The target was a BioF2-like acetyltransferase domain-containing protein from Micrococcales: MNGEGRVLDPADRDDLATWRRLWEESTHQLPFAHPGVAGPLGEGAGRLLAVTMQWQDSSVLYPLILRDAPGGLRDVVSPYGYGGPLVSGDAPVDELAAQFWAYFEDWAREQRVVSEFARLSLFDDVLPHPGRLRGRNPNLVREIEPDREALWAASSSKVRQNARRALRADLTVRFVEDASMIEDFHSVYTGTMERLDSASWYRFDVPFFSALHDGVPDRLLYVAAERDGRPISIDLMLLGRDTAYYFLGGTEMEASRDRPNDLVKMSVMEWLSDHGYRWYVLGGGLTSGDGLERYKRGFAPKGERMFRTAERVLDARLYDRLVAERRAEAADARRAFDEESAFFPLYRAPLGEPLDLLEAAGATS

The starting design was a 69-residue minibinder: MESLDEAKKAFKKEFLKMLKLLEKHGLFQYIPYVIQLYKSSKDPKKGYKKLKKMIKKIEQNHGVSVDDV

Predicted structure:
Amino acid sequence: MNGEGRVLDPADRDDLATWRRLWEESTHQLPFAHPGVAGPLGEGAGRLLAVTMQWQDSSVLYPLILRDAPGGLRDVVSPYGYGGPLVSGDAPVDELAAQFWAYFEDWAREQRVVSEFARLSLFDDVLPHPGRLRGRNPNLVREIEPDREALWAASSSKVRQNARRALRADLTVRFVEDASMIEDFHSVYTGTMERLDSASWYRFDVPFFSALHDGVPDRLLYVAAERDGRPISIDLMLLGRDTAYYFLGGTEMEASRDRPNDLVKMSVMEWLSDHGYRWYVLGGGLTSGDGLERYKRGFAPKGERMFRTAERVLDARLYDRLVAERRAEAADARRAFDEESAFFPLYRAPLGEPLDLLEAAGATS
Amino acid sequence: MESLDEAKKAFKKEFLKMLKLLEKHGLFQYIPYVIQLYKSSKDPKKGYKKLKKMIKKIEQNHGVSVDDV
Repeated sequence: MNGEGRVLDPADRDDLATWRRLWEESTHQLPFAHPGVAGPLGEGAGRLLAVTMQWQDSSVLYPLILRDAPGGLRDVVSPYGYGGPLVSGDAPVDELAAQFWAYFEDWAREQRVVSEFARLSLFDDVLPHPGRLRGRNPNLVREIEPDREALWAASSSKVRQNARRALRADLTVRFVEDASMIEDFHSVYTGTMERLDSASWYRFDVPFFSALHDGVPDRLLYVAAERDGRPISIDLMLLGRDTAYYFLGGTEMEASRDRPNDLVKMSVMEWLSDHGYRWYVLGGGLTSGDGLERYKRGFAPKGERMFRTAERVLDARLYDRLVAERRAEAADARRAFDEESAFFPLYRAPLGEPLDLLEAAGATS
Repeated sequence: MESLDEAKKAFKKEFLKMLKLLEKHGLFQYIPYVIQLYKSSKDPKKGYKKLKKMIKKIEQNHGVSVDDV
């Protein structure tokens, strides 16, 4: 018996309700796959939808952003964060995958979708992707131990030293699961961004955080280090079934010498242990090996997982046409075009260096 | 060699380009880190080269582009 494929539009109330139900049934309840998260984060990026399948007691939920490409063509990209086709139920994975990908490919052909790019979950909660998998950069995932001494012992000595420094500075920690923290979080988060010349890069305002609380009211946790009752470092966590994700955070500059955020992250681990969570996803650095990656590794020294992307050409002839058009665009702009780029899809890759700069460099040697 | 002022201008321009890339594509958790990198840099020529390399890696790793609308 074939599975029943469907594409859900989150603007439709019945489709939204179906999407939420499939999400709640998924193995880890990946927060980035919830429409209340993917919607606000993906605003302006394209048309948010979910390609789904139900087969017996099993289901697949694949949130995607459908984008326009030149010539009336389209492609799809996963929403912000981790993604992929989320699974629930006990159906044999190979059979469910065969059914789902056949439906997806038919849909993609009908919609003139020529390529697919997905940022994949760090966990075994998604179907195998038939496209090319690429390792991108390490991400840090902390397994949560059931007792406090084990939690501290499994963190690096520098993290322990820094968190104890915060405690000696008489910092205390507060946990808030509701919208009452929004104003304090916004103030601490935006305070790190003040003195920049462009207001257009400030997307995070109080309405954005209010929208998250409206869409996922039971899936948000603020963890705040406080001095004399005033928050000075706050992390915002997104909560799945047994997995919690660091989402955003800020620390006051004048307070950072006391290492309040190290205490915040240690306190996140303690809260997660007390509440039956198994995994704390810190994420990765901006680039492999940078200072942010090193900082996160201190909380998860043995928790490295490779962040992977999946990429697939769904129509080779149309894909090659889009690449040729991009190559011509680069030539018209007098920019290099890197045929070997690790960017996917290649027709969306940023244009390369100006050709006159490359000629000048070669001429001055 | 370009002037120090020209290097500072190029570095600031690349920093704003990075912020726009991160903001437009929902990479919000990295914005404070990038701001700290910019504010703490003492050598604008080194800072510019570092940001340029980082932008290329972010684009590849997340499938995002400075050229996207």

Of the binder's three helices, the second sat at the centre of the interface. Its F28 lay against the target's L41, F204 and L248, while Y30 and Y33 met the target's L286 and L292. Helix 1 rested on the target's L196 and W201, helix 3 ran past L286 and T287 toward F343, and the acidic tail paired with R326 and R348.

All structures and binding outcomes here are computer predictions, not measurements. Each round altered the baseline, the best design up to that point. Substitutions always refer to the binder.

## Round 1: P32Y and S65V

P32, in helix 2, rested on the target's Y189, and S65, in the tail, on F343 and P350. By the model's reckoning, the variant was a weaker binder than the baseline. Y32 reached the target's M193, G250 and the T251 backbone, V65 moved to R119, and the whole binder shifted. The larger ring may have displaced helix 2, though either substitution could have been responsible.

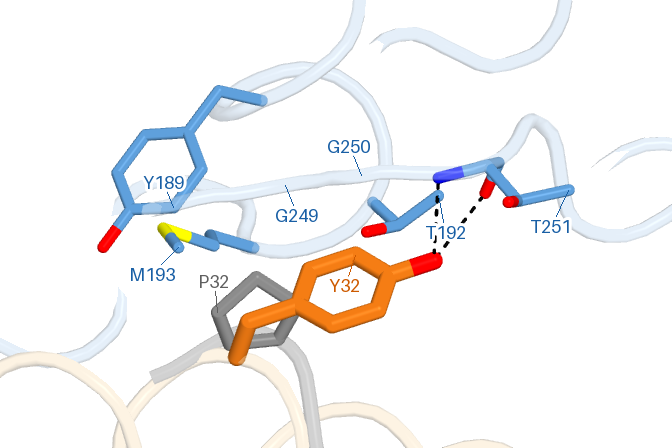
P32Y near the target's Y189, M193 and T251, with the old side chain gray, the new one orange and target residues blue. Dashes in these pictures mark polar contacts in a single prediction; some don't hold up in repeat predictions, and the text doesn't count them.

## Round 2: L22Y

L22, in helix 1, only grazed the target's L286. With L22Y, predicted affinity slipped. Tyrosine remained just as peripheral, so the contacts did not explain the loss.

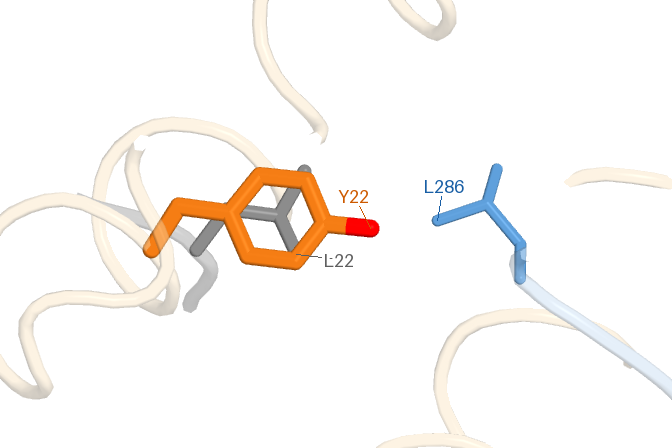
L22Y beside the target's L286.

## Round 3: Q29F and I35W

In helix 2, Q29 hydrogen-bonded to the target's Y80 and K296 and lay against Y246 and L248, while I35 met M193 and L196. If tested, the pair would be expected to come out behind the baseline. F29 touched Y80 and L248 without hydrogen bonding, and W35 spread onto E194 and W201. The added aromatic surface may not have repaid the lost polar bonds.

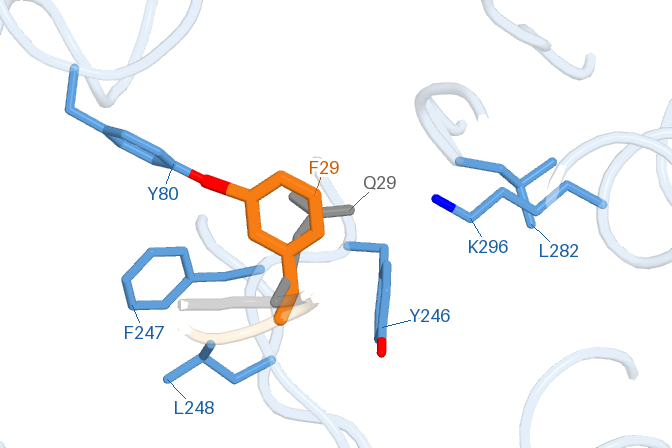
Q29F among the target's Y80, Y246, L248 and K296.

## Round 4: Q29I

Here Q29, partner of the target's Y80 and K296, was replaced alone. The model suggested that Q29I left affinity lower than before. Isoleucine leaned on the target's F247 and L248 but, like phenylalanine, could not replace the amide's hydrogen bonds. This position probably needed a polar group.

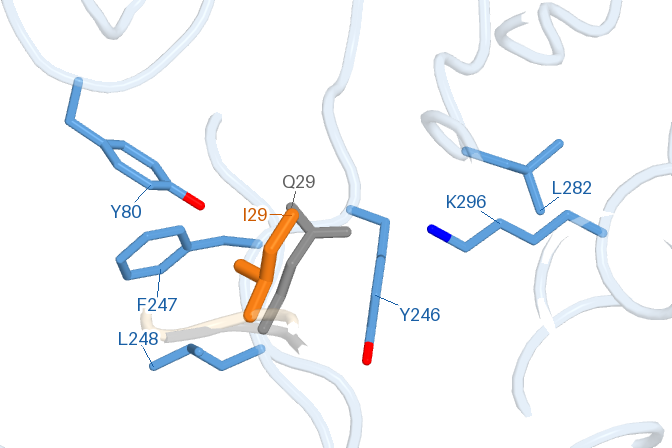
Q29I among the target's Y80, F247, L248 and K296.

## Round 5: E59N and S65K

E59, in helix 3, and S65 both lay against the target's F343 and P350. The affinity forecast was a decline from the baseline. The shorter N59 only brushed those residues, and K65 found no lasting partner. Loosening at this end was a plausible cause, as was the less acidic surface near the target's arginines.

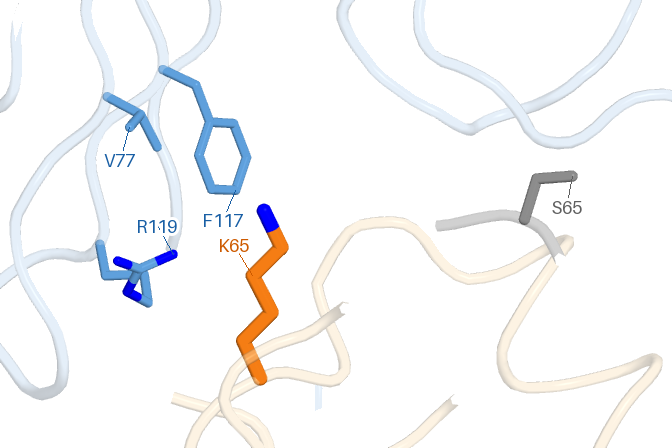
S65K near the target's F117 and R119, with the old binder overlaid on the new pose.

## Round 6: L27R

L27, in the loop before helix 2, sat against the target's Y80. The model rated L27R a weaker binder than the baseline. Arginine bonded to the target's L286 backbone instead, and the binder shifted, parting I31 from the target's M193 and I35 from L196. A long, charged side chain apparently could not fit without disturbing helix 2.

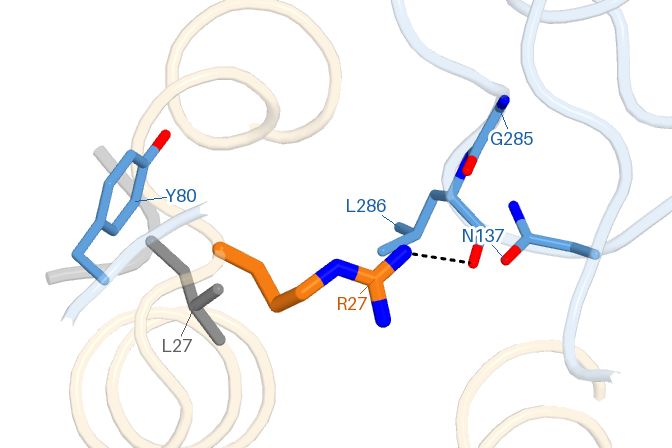
L27R near the target's Y80, G285 and L286.

## Round 7: V34M and I58E

V34, in helix 2, skimmed the target's L286, and I58, in helix 3, pressed against it. With both substitutions, computed affinity fell steeply. M34 and E58 kept much the same contacts, but a carboxylate now faced the leucine. The cost of shielding that charge from water was a likely cause, although I58E was never tried alone.

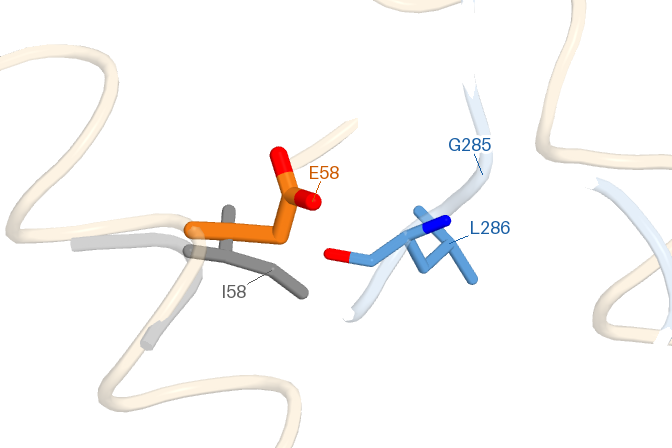
I58E beside the target's G285 and L286.

## Round 8: H25F

H25, in helix 1, made only glancing contact with the target's Y80. In a test, H25F would be expected to finish ahead, and it became the new baseline. F25 hardly touched Y80 either, so direct contacts did not account for the gain. The effect may have been indirect, since the binder's nearby E23 acquired a hydrogen bond to the target's R203 backbone.

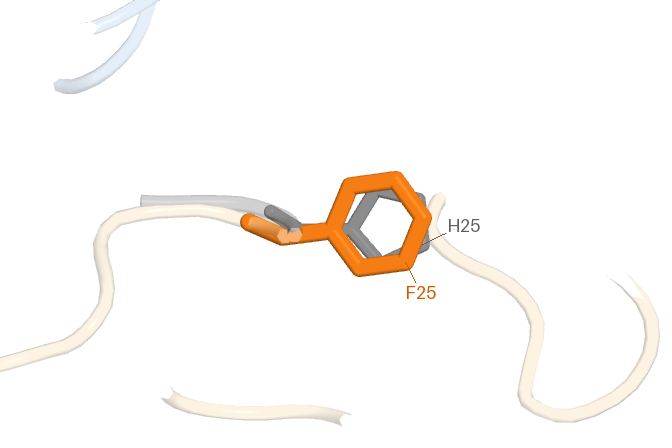
H25F, with no target residue close enough to be drawn.

## Round 9: V34E

V34, at the fringe of the target's L286, was now changed alone. The model suggested that V34E left affinity far lower. Glutamate pressed onto L286, the binder's Y33 came away from it, and F28 and P32 lost contacts with the target's Y189. As in round 7, an acid beside this hydrophobic residue appeared costly.

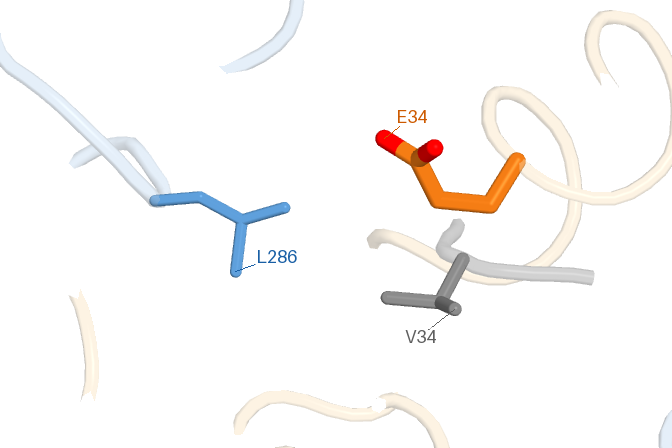
V34E beside the target's L286.

## Round 10: E23L and Y30S

E23, in helix 1, touched the target's Y202 and bonded to the R203 backbone, while Y30 covered G285, L286 and L292. Predicted affinity showed no real departure from the baseline, which was retained. L23 lay against W201 and Y202, and S30 kept only L286. Either both substitutions were tolerated or their effects cancelled.

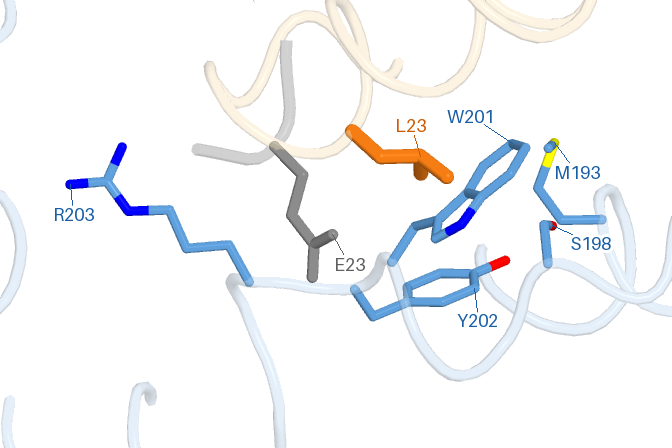
E23L near the target's W201, Y202 and R203.

## Round 11: K39L and M54H

K39, in helix 2, brushed the target's R195 and L196, and M54, in helix 3, lay on L286 and T287. By the model's reckoning, this variant was a far stronger binder, and both substitutions joined H25F in the baseline. L39 settled against L196 and M253, while H54 stayed on L286 and hydrogen-bonded to T287. Leucine plausibly suited its nonpolar neighbours better than lysine, and histidine offered both a ring and a polar partner. Neither could be credited alone.

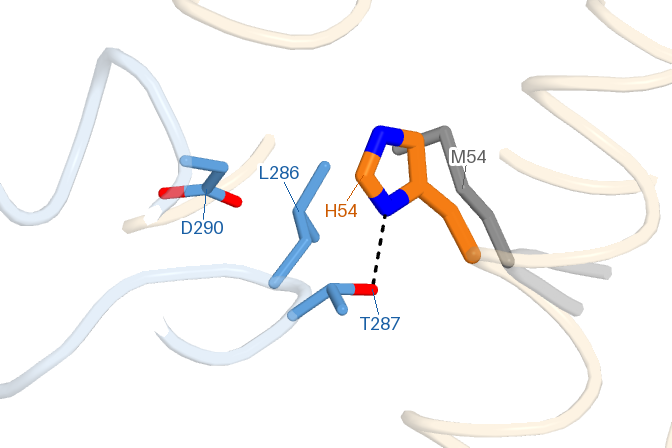
M54H beside the target's L286, T287 and D290.

## Round 12: G26S and F28M

The backbone of loop residue G26 bonded to the target's Y80, and F28 nestled among L41, F204, F208, F247 and L248. With the pair in place, modelled affinity was roughly preserved, and the baseline stood. M28 kept F204 and made a backbone bond to Y189, while S26 bonded to R203 and the L41 backbone. The binder's Q29 also traded its K296 bond for one to Y80. The new bonds may have offset the lost ring.

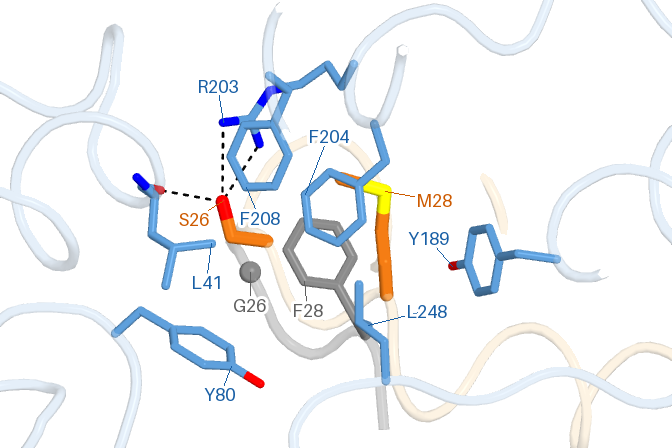
F28M and G26S among the target's L41, Y80, Y189, R203 and F204.

## Round 13: I31L and Q60E

I31, in helix 2, touched the target's Y189. Q60, in helix 3, rested on A342 and F343 and bonded through its backbone to R136. If tested, the variant should come out about level with the baseline, so it was not adopted. L31 turned toward W201 and F204, and E60 kept glutamine's contacts, probably because these did not depend on the amide.

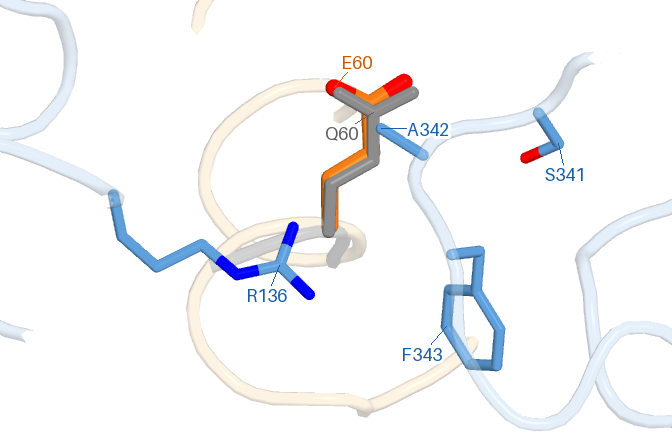
Q60E near the target's R136, A342 and F343.

## Round 14: K57N

K57, in helix 3, lay against the target's T287. The model suggested that K57N left affinity about where it was, and lysine stayed. Asparagine kept the contact and added a hydrogen bond to T287, which may have been worth little more than bonding to water.

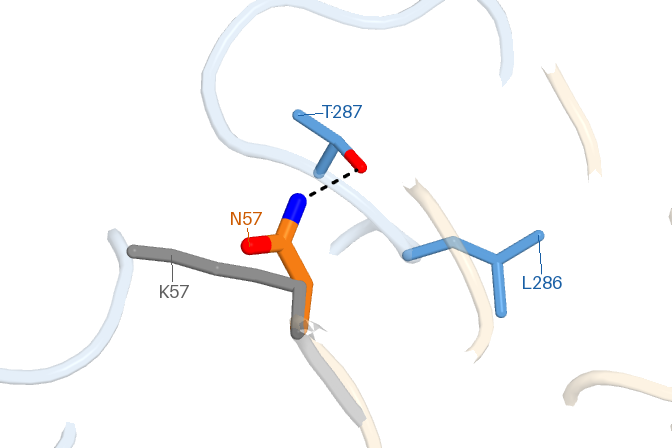
K57N beside the target's L286 and T287.

## Round 15: I31L

I31, against the target's Y189, was this time replaced alone. The affinity forecast was essentially unchanged, as was the baseline. Leucine touched both Y189 and F204, suggesting that this aromatic surface accepted either branched side chain.

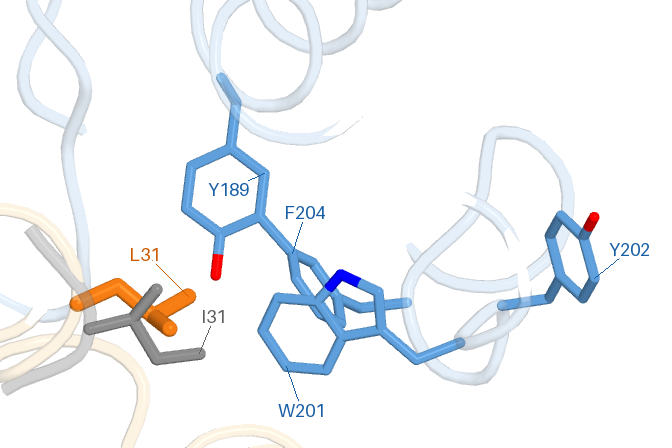
I31L among the target's Y189, W201 and F204.

## Round 16: L16A and H62Y

L16, in helix 1, grazed the target's S198 and W201. H62, in helix 3, touched F307 and bonded through its backbone to R119. The model judged the variant a far weaker binder than the baseline. A16 lost touch with the target, while Y62 kept histidine's contacts and also leaned on R119. These modest changes did not explain so large a drop, though lost support within the binder or crowding by tyrosine might have contributed.

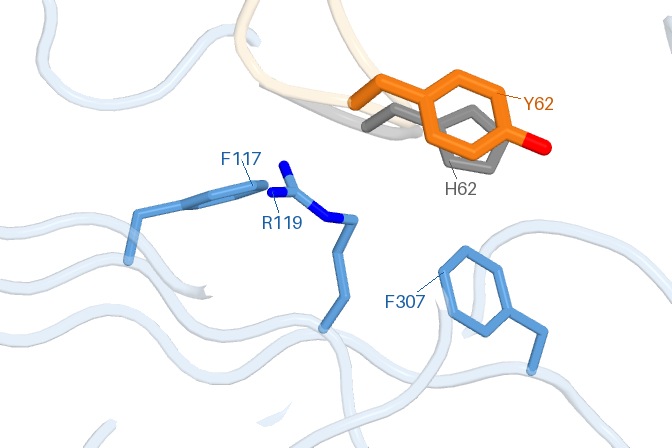
H62Y near the target's F117, R119 and F307.

## What the target wanted

The best design came from round 11 and carried H25F, K39L and M54H. It had a confidently modelled interface and was predicted to bind far better than the start: MESLDEAKKAFKKEFLKMLKLLEKFGLFQYIPYVIQLYLSSKDPKKGYKKLKKHIKKIEQNHGVSVDDV

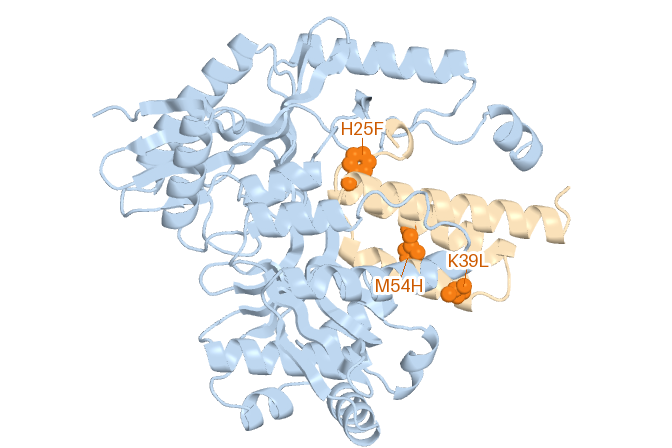
The final complex, with the target pale blue, the binder pale orange and side chains that differ from the start as orange spheres.

The predictions favored an interface carried by binder helix 2, with a hydrophobic residue at 28 near the target's F204, polar Q29 within reach of K296 or Y80, and isoleucine or leucine at 31. Around the target's L286, they favored uncharged side chains, as at binder positions 33, 34 and 58. They also favored phenylalanine at 25, and leucine at 39 against the target's L196 and M253 together with histidine at 54 bonding to T287. Binder positions 57 and 60 tolerated the polar replacements tried.

The predictions argued against an acid at 34 and probably 58, hydrophobic residues at 29, arginine at 27 and tyrosine at 22. On the evidence of paired substitutions only, they also counselled caution at 16, 32 and 62, and in giving up the contacts that 59 and 65 made around the target's P350.